Mutations in a minibinder against a DUF3055 domain-containing protein

The target was a DUF3055 domain-containing protein from Cytobacillus.

Target sequence: MKFLNQMYDDLEDVHARFVGFSSSITRYDFAIFAVPFFTKPLVVCLQTSCSTLLDIKDLDDRHYLQKAFQIESNEQTAELIQFFKLELNK

Starting binder sequence: SLSELFRNIKASLSRRYDNDGNPIVIVRVILKKVTEETVSIAKRILEALKKLFGGDGDIEQIDENTWQLYAPAYRLLQ

Here is the predicted structure of the unmutated complex.
Amino acid sequence: MKFLNQMYDDLEDVHARFVGFSSSITRYDFAIFAVPFFTKPLVVCLQTSCSTLLDIKDLDDRHYLQKAFQIESNEQTAELIQFFKLELNK
Amino acid sequence: SLSELFRNIKASLSRRYDNDGNPIVIVRVILKKVTEETVSIAKRILEALKKLFGGDGDIEQIDENTWQLYAPAYRLLQ
């Protein structure tokens, strides 16, 4: 069974999707890994170098998002919630 | 532009197992164009993920165009 490990390695590669959000007050870029062996998508914020596991249910907790990505503005957080509702519903 | 910048960057994540059978994560960032900006983005991705995986991982440049995080995955697996 020497080739089993090689077969599993091929099945687990996940490529990041780079997505950006821009408005008059907000500009953030994210790398999103839709990793089937984690419970939630893995999201990296490129501006703050912060990351978290993030799915749709987490968007109900505004404070969680602010802490996870080090976002100070409630207005920017509200915009990002709308953005993630679209991007995580794929 | 940001679009041009991200076309020069590819990031991938895979689950592997070490010699003892422990799950590890390998994250690779491959730069089509090596600049201060693309290297900075690679490091930001890998440092953020290292922190998320518990801080025990190793970040290294494995060739001119490739940066890699090798980290234990046991905290994030189902």
């Amino acid at each position: 069974m020497k080739f089993l490990n090689q077969m599993y390695d091929d099945l687990e590669d996940v490529h990041a999707r780079f997505v950006g959000f821009s408005s008059s007050i907000t500009r953030y870029d994210f790398a999103i890994f839709a990793v089937p062996f984690f419970t939630k998508p893995l999201v990296v914020c490129l501006q703050t170098s912060c990351s978290t596991l993030l799915d749709i249910k987490d968007l109900d907790d505004r404070h969680y998002l602010q802490k996870a990505f080090q976002i100070e503005s409630n207005e920017q957080t509200a915009e990002l919630i709308q953005f993630f509702k679209l991007e995580l519903n794929k | 532009s940001l679009s041009e910048l991200f076309r020069n960057i590819k990031a991938s994540l895979s689950r592997r197992y070490d010699n003892d059978g422990n799950p590890i994560v390998i994250v690779r960032v491959i730069l089509k164009k090596v600049t201060e900006e693309t290297v900075s983005i690679a490091k930001r991705i890998l440092e953020a993920l290292k922190k998320l995986f518990g801080g025990d991982g190793d970040i290294e440049q494995i060739d001119e165009n490739t940066w890699q995080l090798y980290a234990p995955a046991y905290r994030l697996l189902q």

All structures and changes in binding described here were computed predictions, not measurements.

The first variant introduced L13I+Q78G into the starting binder, the initial parent sequence. L13, in the first strand, made a backbone hydrogen bond with target V14 and lay against F33, V35 and F37; terminal Q78 had no steady partner. Compared with the parent sequence, the pair produced equivalent predicted binding and was set aside. I13 kept the hydrogen bond and touched V14, F33 and F38, apparently trading one hydrophobic fit for another, while G78 grazed target T39.

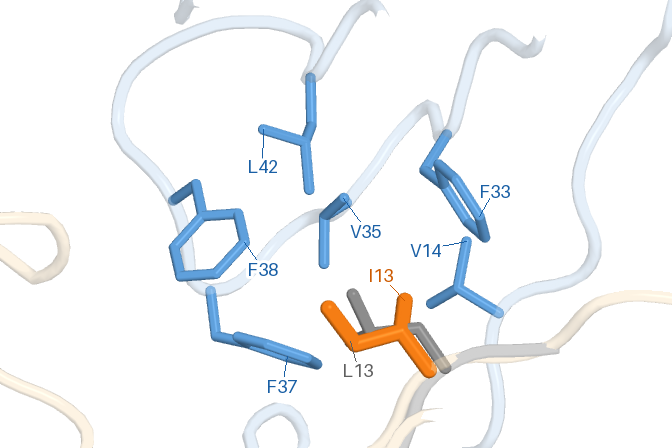
Binder L13I near target V14, F33, F37 and F38, with the old side chain gray, the new orange and target residues blue. Each close-up shows one of several predicted models, with close polar atoms joined by dashes; a bond that most other predictions lack is treated as absent in the text.

L13I was then tried alone, at the same aromatic patch. It was predicted to be indistinguishable from the parent sequence and was not kept. Isoleucine again exchanged target V35 and F37 for V14 and F38, and binder S14 gained a hydrogen bond to target D13 without evident benefit.

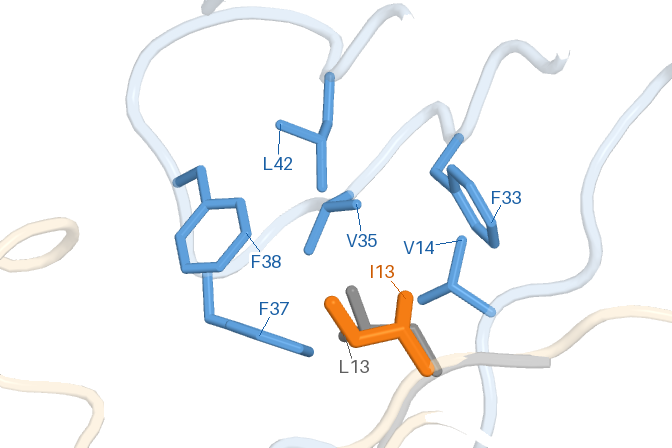
Binder L13I among target V14, F33, V35, F37 and F38.

R15K+L76Y replaced a strand arginine resting on target F37 and a loop leucine touching F38. The prediction was no change in binding, and the parent sequence stayed. Both contacts survived, Y76 also reached target L53, and binder A11 met target F18, so extra contact alone was not enough.

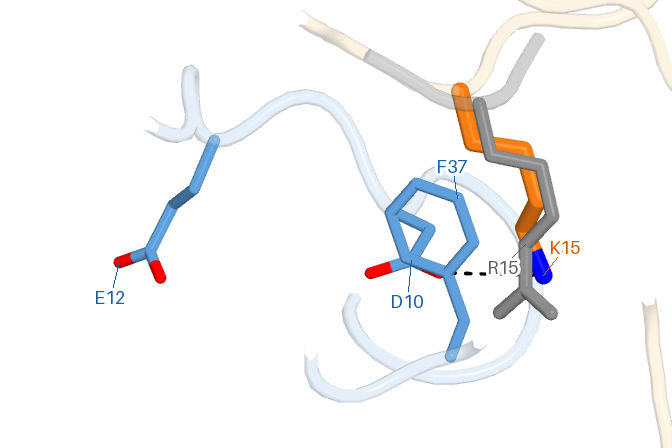
Binder R15K near target D10, E12 and F37.

I9T+Q78T altered the free terminus and a first-strand isoleucine lying against target F18. A large affinity loss was predicted, and the variant was discarded. T9 still touched F18 and T78 brushed T39; binder L2 gained target D29, while binder L52 lost target S51 and T52. A hydroxyl in a hydrophobic contact was the likelier cause, since shedding its water is costly, although neither mutation was tested alone.

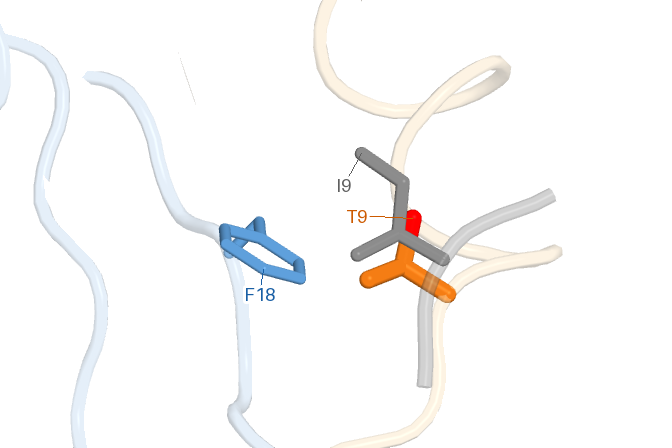
Binder I9T beside target F18, with the old binder overlaid on the new pose.

L13R+L52S changed the leucine at the aromatic patch and a second-helix leucine touching target L42, S51 and T52. Relative to the parent sequence, it produced far looser predicted binding and was dropped. R13 lost the V14 hydrogen bond and only skimmed F37, while S52 touched L42 and hydrogen-bonded to S51. The binder shifted, and its A11 lost a backbone bond with target A16. Polar side chains probably undermined the hydrophobic seating, but their separate effects were unresolved.

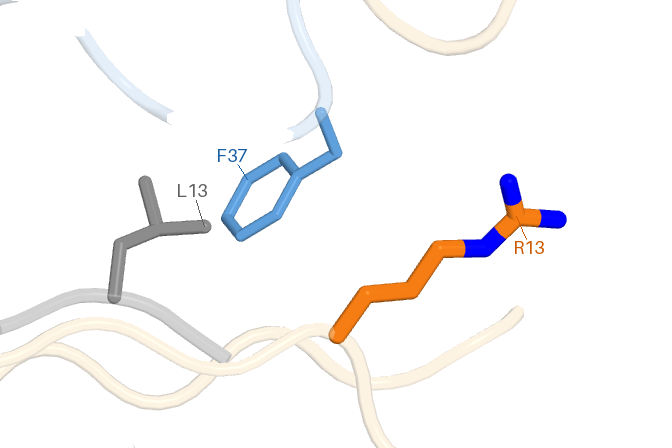
Binder L13R near target F37, with the old binder overlaid on the new pose.

R15K+Q78N combined mutations at the arginine on target F37 and the unengaged terminus. The variant was computed to bind much like the parent sequence, which was retained. K15 still lay on F37, plausibly because lysine also has a long aliphatic stem, and N78 found no lasting partner.

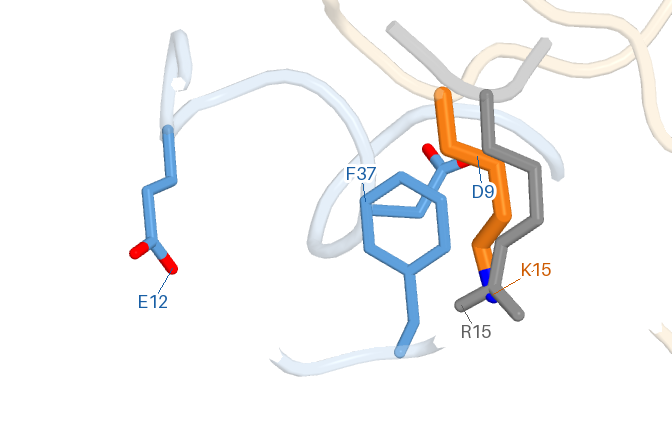
Binder R15K near target D9, E12 and F37.

S12T+L49I replaced a strand serine that grazed target V14, H15 and F33, and a second-helix leucine seated against F33, L42 and V44. The result was a better predicted binder, which became the parent sequence. T12 rested against target D13 and H15, and I49 kept the leucine's partners. Binder L13 gained target F38 and binder K51 bonded to the backbone of target S49, though L52 lost target L42. Threonine's preference for strands may have steadied the pairing, but neither mutation was isolated.

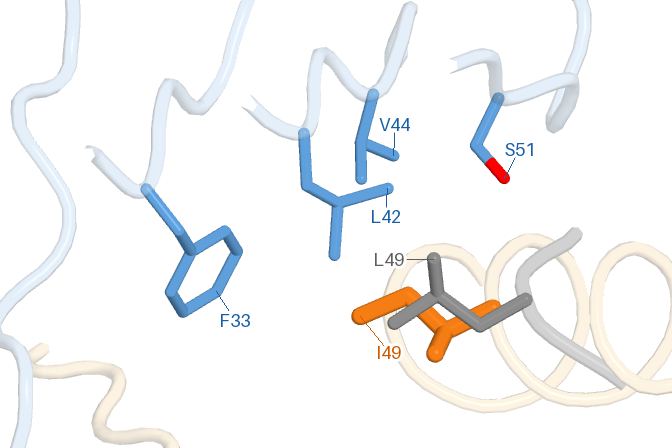
Binder L49I among target F33, L42, V44 and S51.

D58E lengthened a third-strand acid that had no stable contact with the target. No effect on affinity was predicted, and it was not adopted. E58 was equally unengaged, which probably explained the indifference.

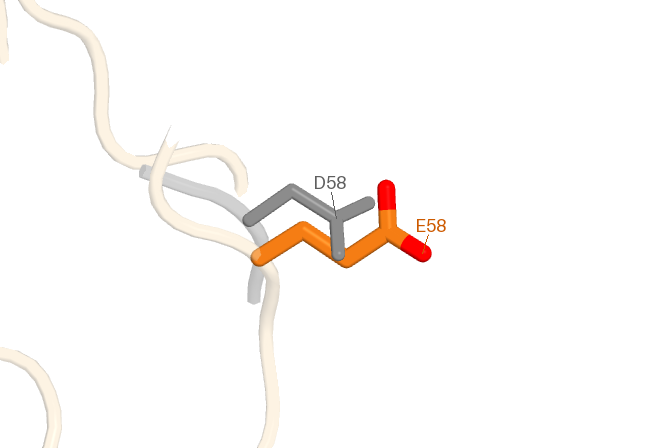
Binder D58E, with no target residue close enough to draw.

R15K was next made alone, where arginine now both touched target F37 and shared a backbone hydrogen bond with D10. Against the parent sequence it produced equivalent modelled binding and was left out. Lysine kept F37 but not the bond, and binder V25 met target F38. The D10 bond thus appeared dispensable.

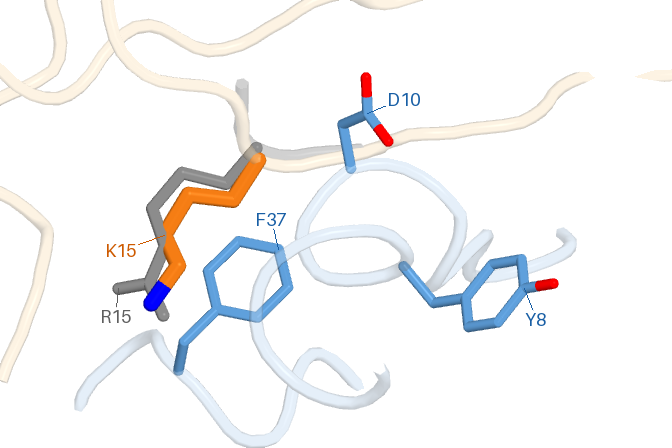
Binder R15K near target Y8, D10 and F37.

R15H+L76W put rings in place of that arginine and the loop leucine on target F38. Predicted binding was indistinguishable from that of the parent sequence, which stood. H15 kept F37 without the D10 bond, and W76 touched both F37 and F38, while binder L13 lost F37. The tryptophan may simply have redistributed contact around that ring.

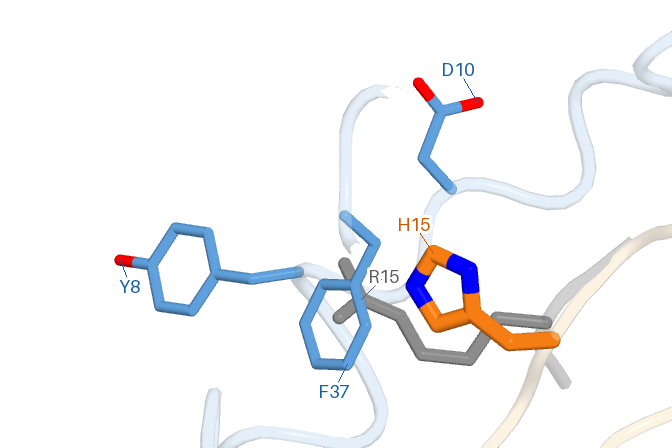
Binder R15H near target Y8, D10 and F37.

Y17M+A48Q changed a strand tyrosine that brushed target Y8 and D9, and a second-helix alanine that sat against target S49 and C50 with its backbone bonded to S51. The outcome was a far worse predicted binder, and it was rejected. M17 had no steady contact. Q48 kept the S51 bond and bonded to the S49 backbone but lost C50, and binder K51 lost its own bond to S49. Glutamine may have crowded a close approach suited to alanine, though removing the tyrosine could also have mattered.

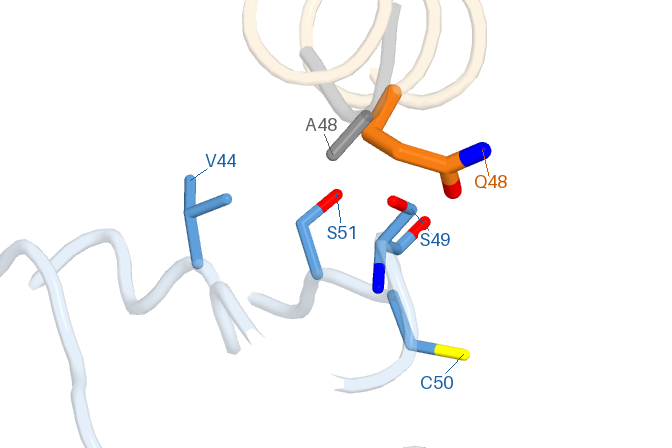
Binder A48Q beside target V44, S49, C50 and S51.

F6Y+D18Q modified a first-helix phenylalanine touching target F18, D29 and L46, and a strand aspartate without a partner. Affinity was predicted to stay level, and neither mutation was kept. Y6 retained its neighbors and hydrogen-bonded to D29, while the Q18 backbone bonded to target Y8. Such bonds may only have replaced those made with water.

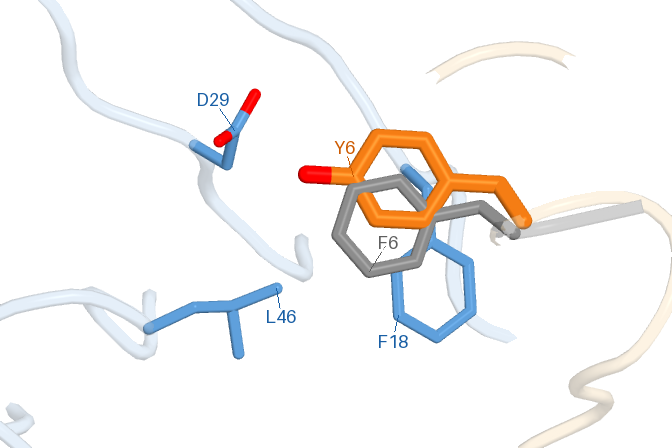
Binder F6Y beside target F18, D29 and L46.

I49V+L77V shortened the isoleucine against target F33, L42 and V44, and a loop leucine then touching target L53. Compared with the parent sequence, it gave equivalent computed binding and was not carried forward. V49 kept only L42, V77 lost steady contact, and the backbone of binder R44 bonded to target S49. The contacts did not clearly explain why thinner packing was tolerated.

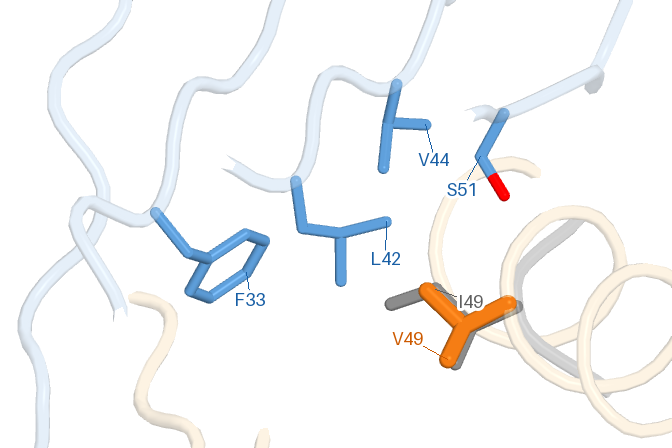
Binder I49V among target F33, L42, V44 and S51.

F6L+I9V trimmed two residues that shared target F18, with F6 also touching D29 and L46. The pair was predicted to bind more tightly than the parent sequence and replaced it. Both smaller residues kept their partners, and binder L2 gained target L46. Less bulk, still hydrophobic, may have let the first helix settle more comfortably, although the gain could not be assigned to either mutation.

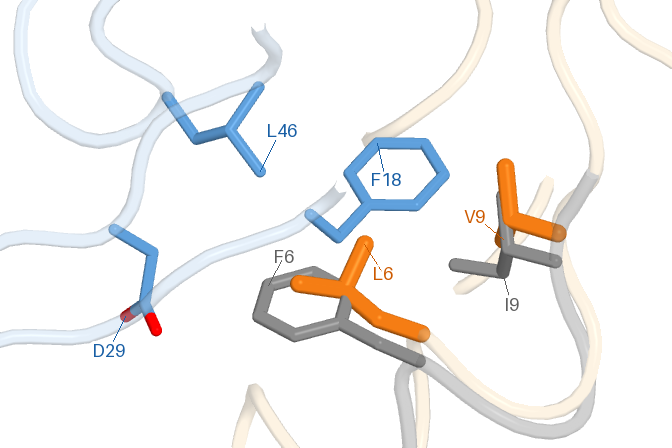
Binder F6L+I9V beside target F18, D29 and L46.

L2M exchanged the first-helix leucine that now touched target D29 and L46. It gave a better predicted binder and became the parent sequence. M2 touched only D29, and the backbone of binder R44 gained a bond to target S49. Flexible methionine may have eased the fit, but its own contacts did not explain the gain.

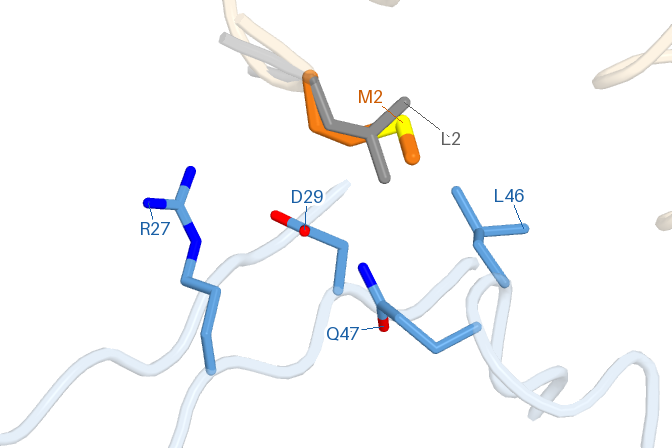
Binder L2M near target R27, D29, L46 and Q47.

E47M+Q78F placed hydrophobic residues at a second-helix glutamate that skimmed target S49 and at the terminus, which now brushed F37 and T39. The prediction showed no shift in affinity, so the parent sequence remained. M47 still only grazed S49, F78 had no stable partner, and binder L77 lost target F38. Neither new side chain seemed placed to bury much surface.

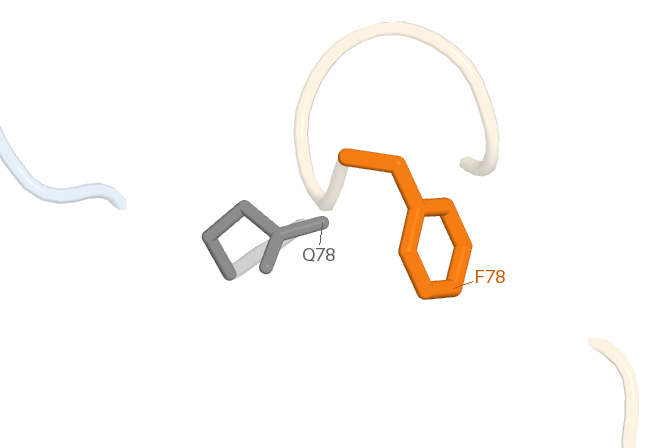
Binder Q78F, with the old binder overlaid on the new pose and no target residue close enough to draw.

L13W+E47Q altered that glutamate and the leucine set among target F33, V35, F37 and F38. Relative to the parent sequence, it produced much looser predicted binding and was discarded. W13 kept the V14 backbone bond but traded F37 for contact with V14, and Q47 had no steady partner. Binder R44 and K51 lost their bonds to target S49, and L77 lost F38. Because position 47 had tolerated methionine, an oversized tryptophan was the likelier cause, though it was not isolated.

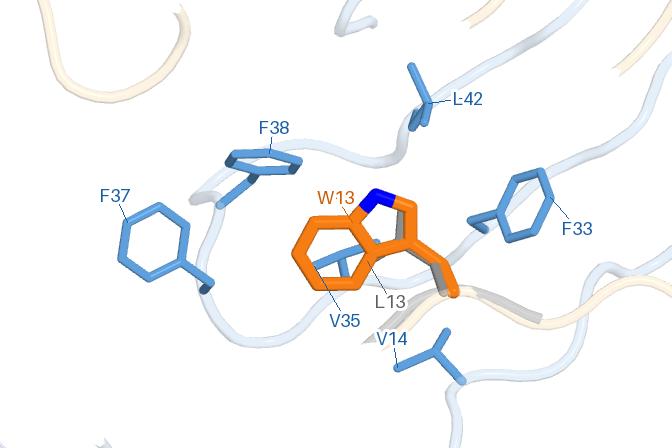
Binder L13W among target V14, F33, V35, F37 and F38.

The best design carried L2M+F6L+I9V+S12T+L49I and was predicted to bind far better than the start, with a confidently modelled interface.

Final binder sequence: SMSELLRNVKATLSRRYDNDGNPIVIVRVILKKVTEETVSIAKRILEAIKKLFGGDGDIEQIDENTWQLYAPAYRLLQ

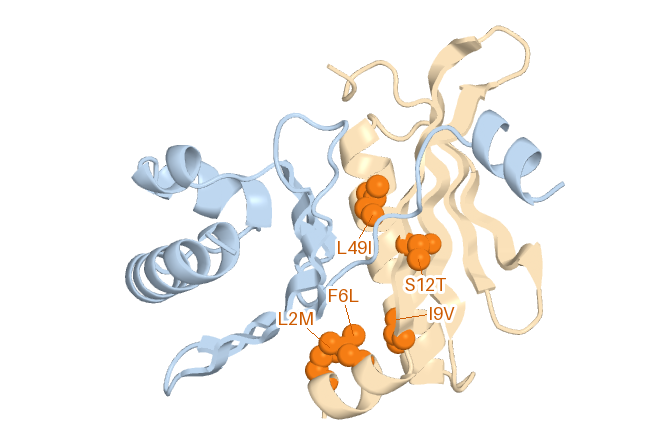
The final complex, with the target pale blue, the binder pale orange and side chains differing from the start as orange spheres.

The predictions favored a binder strand paired through the backbones of A11 and L13 with target A16 and V14, flanked by moderately sized hydrophobic side chains. Leucine or isoleucine suited position 13 at the target's aromatic patch, which binder L76 and L77 also covered. Leucine at 6 with valine at 9 suited target F18, and methionine was preferred at 2, beside D29. Threonine at 12, against target D13 and H15, was favored together with isoleucine at 49, against F33, L42 and V44. The second helix also supplied I45 against target F18 and L46, a small A48 against S49 and C50, L52 against T52, and hydrogen bonds from R44 and K51.

The mutations to avoid, each inferred from a paired variant, were polar residues at binder positions 9, 13 and 52, tryptophan at 13, and glutamine at 48 together with loss of Y17. Larger loop aromatics, and the mutations tried at 15 and 58, brought no predicted advantage. Overall, the predictions favored a close hydrophobic fit around the paired strand over added bulk.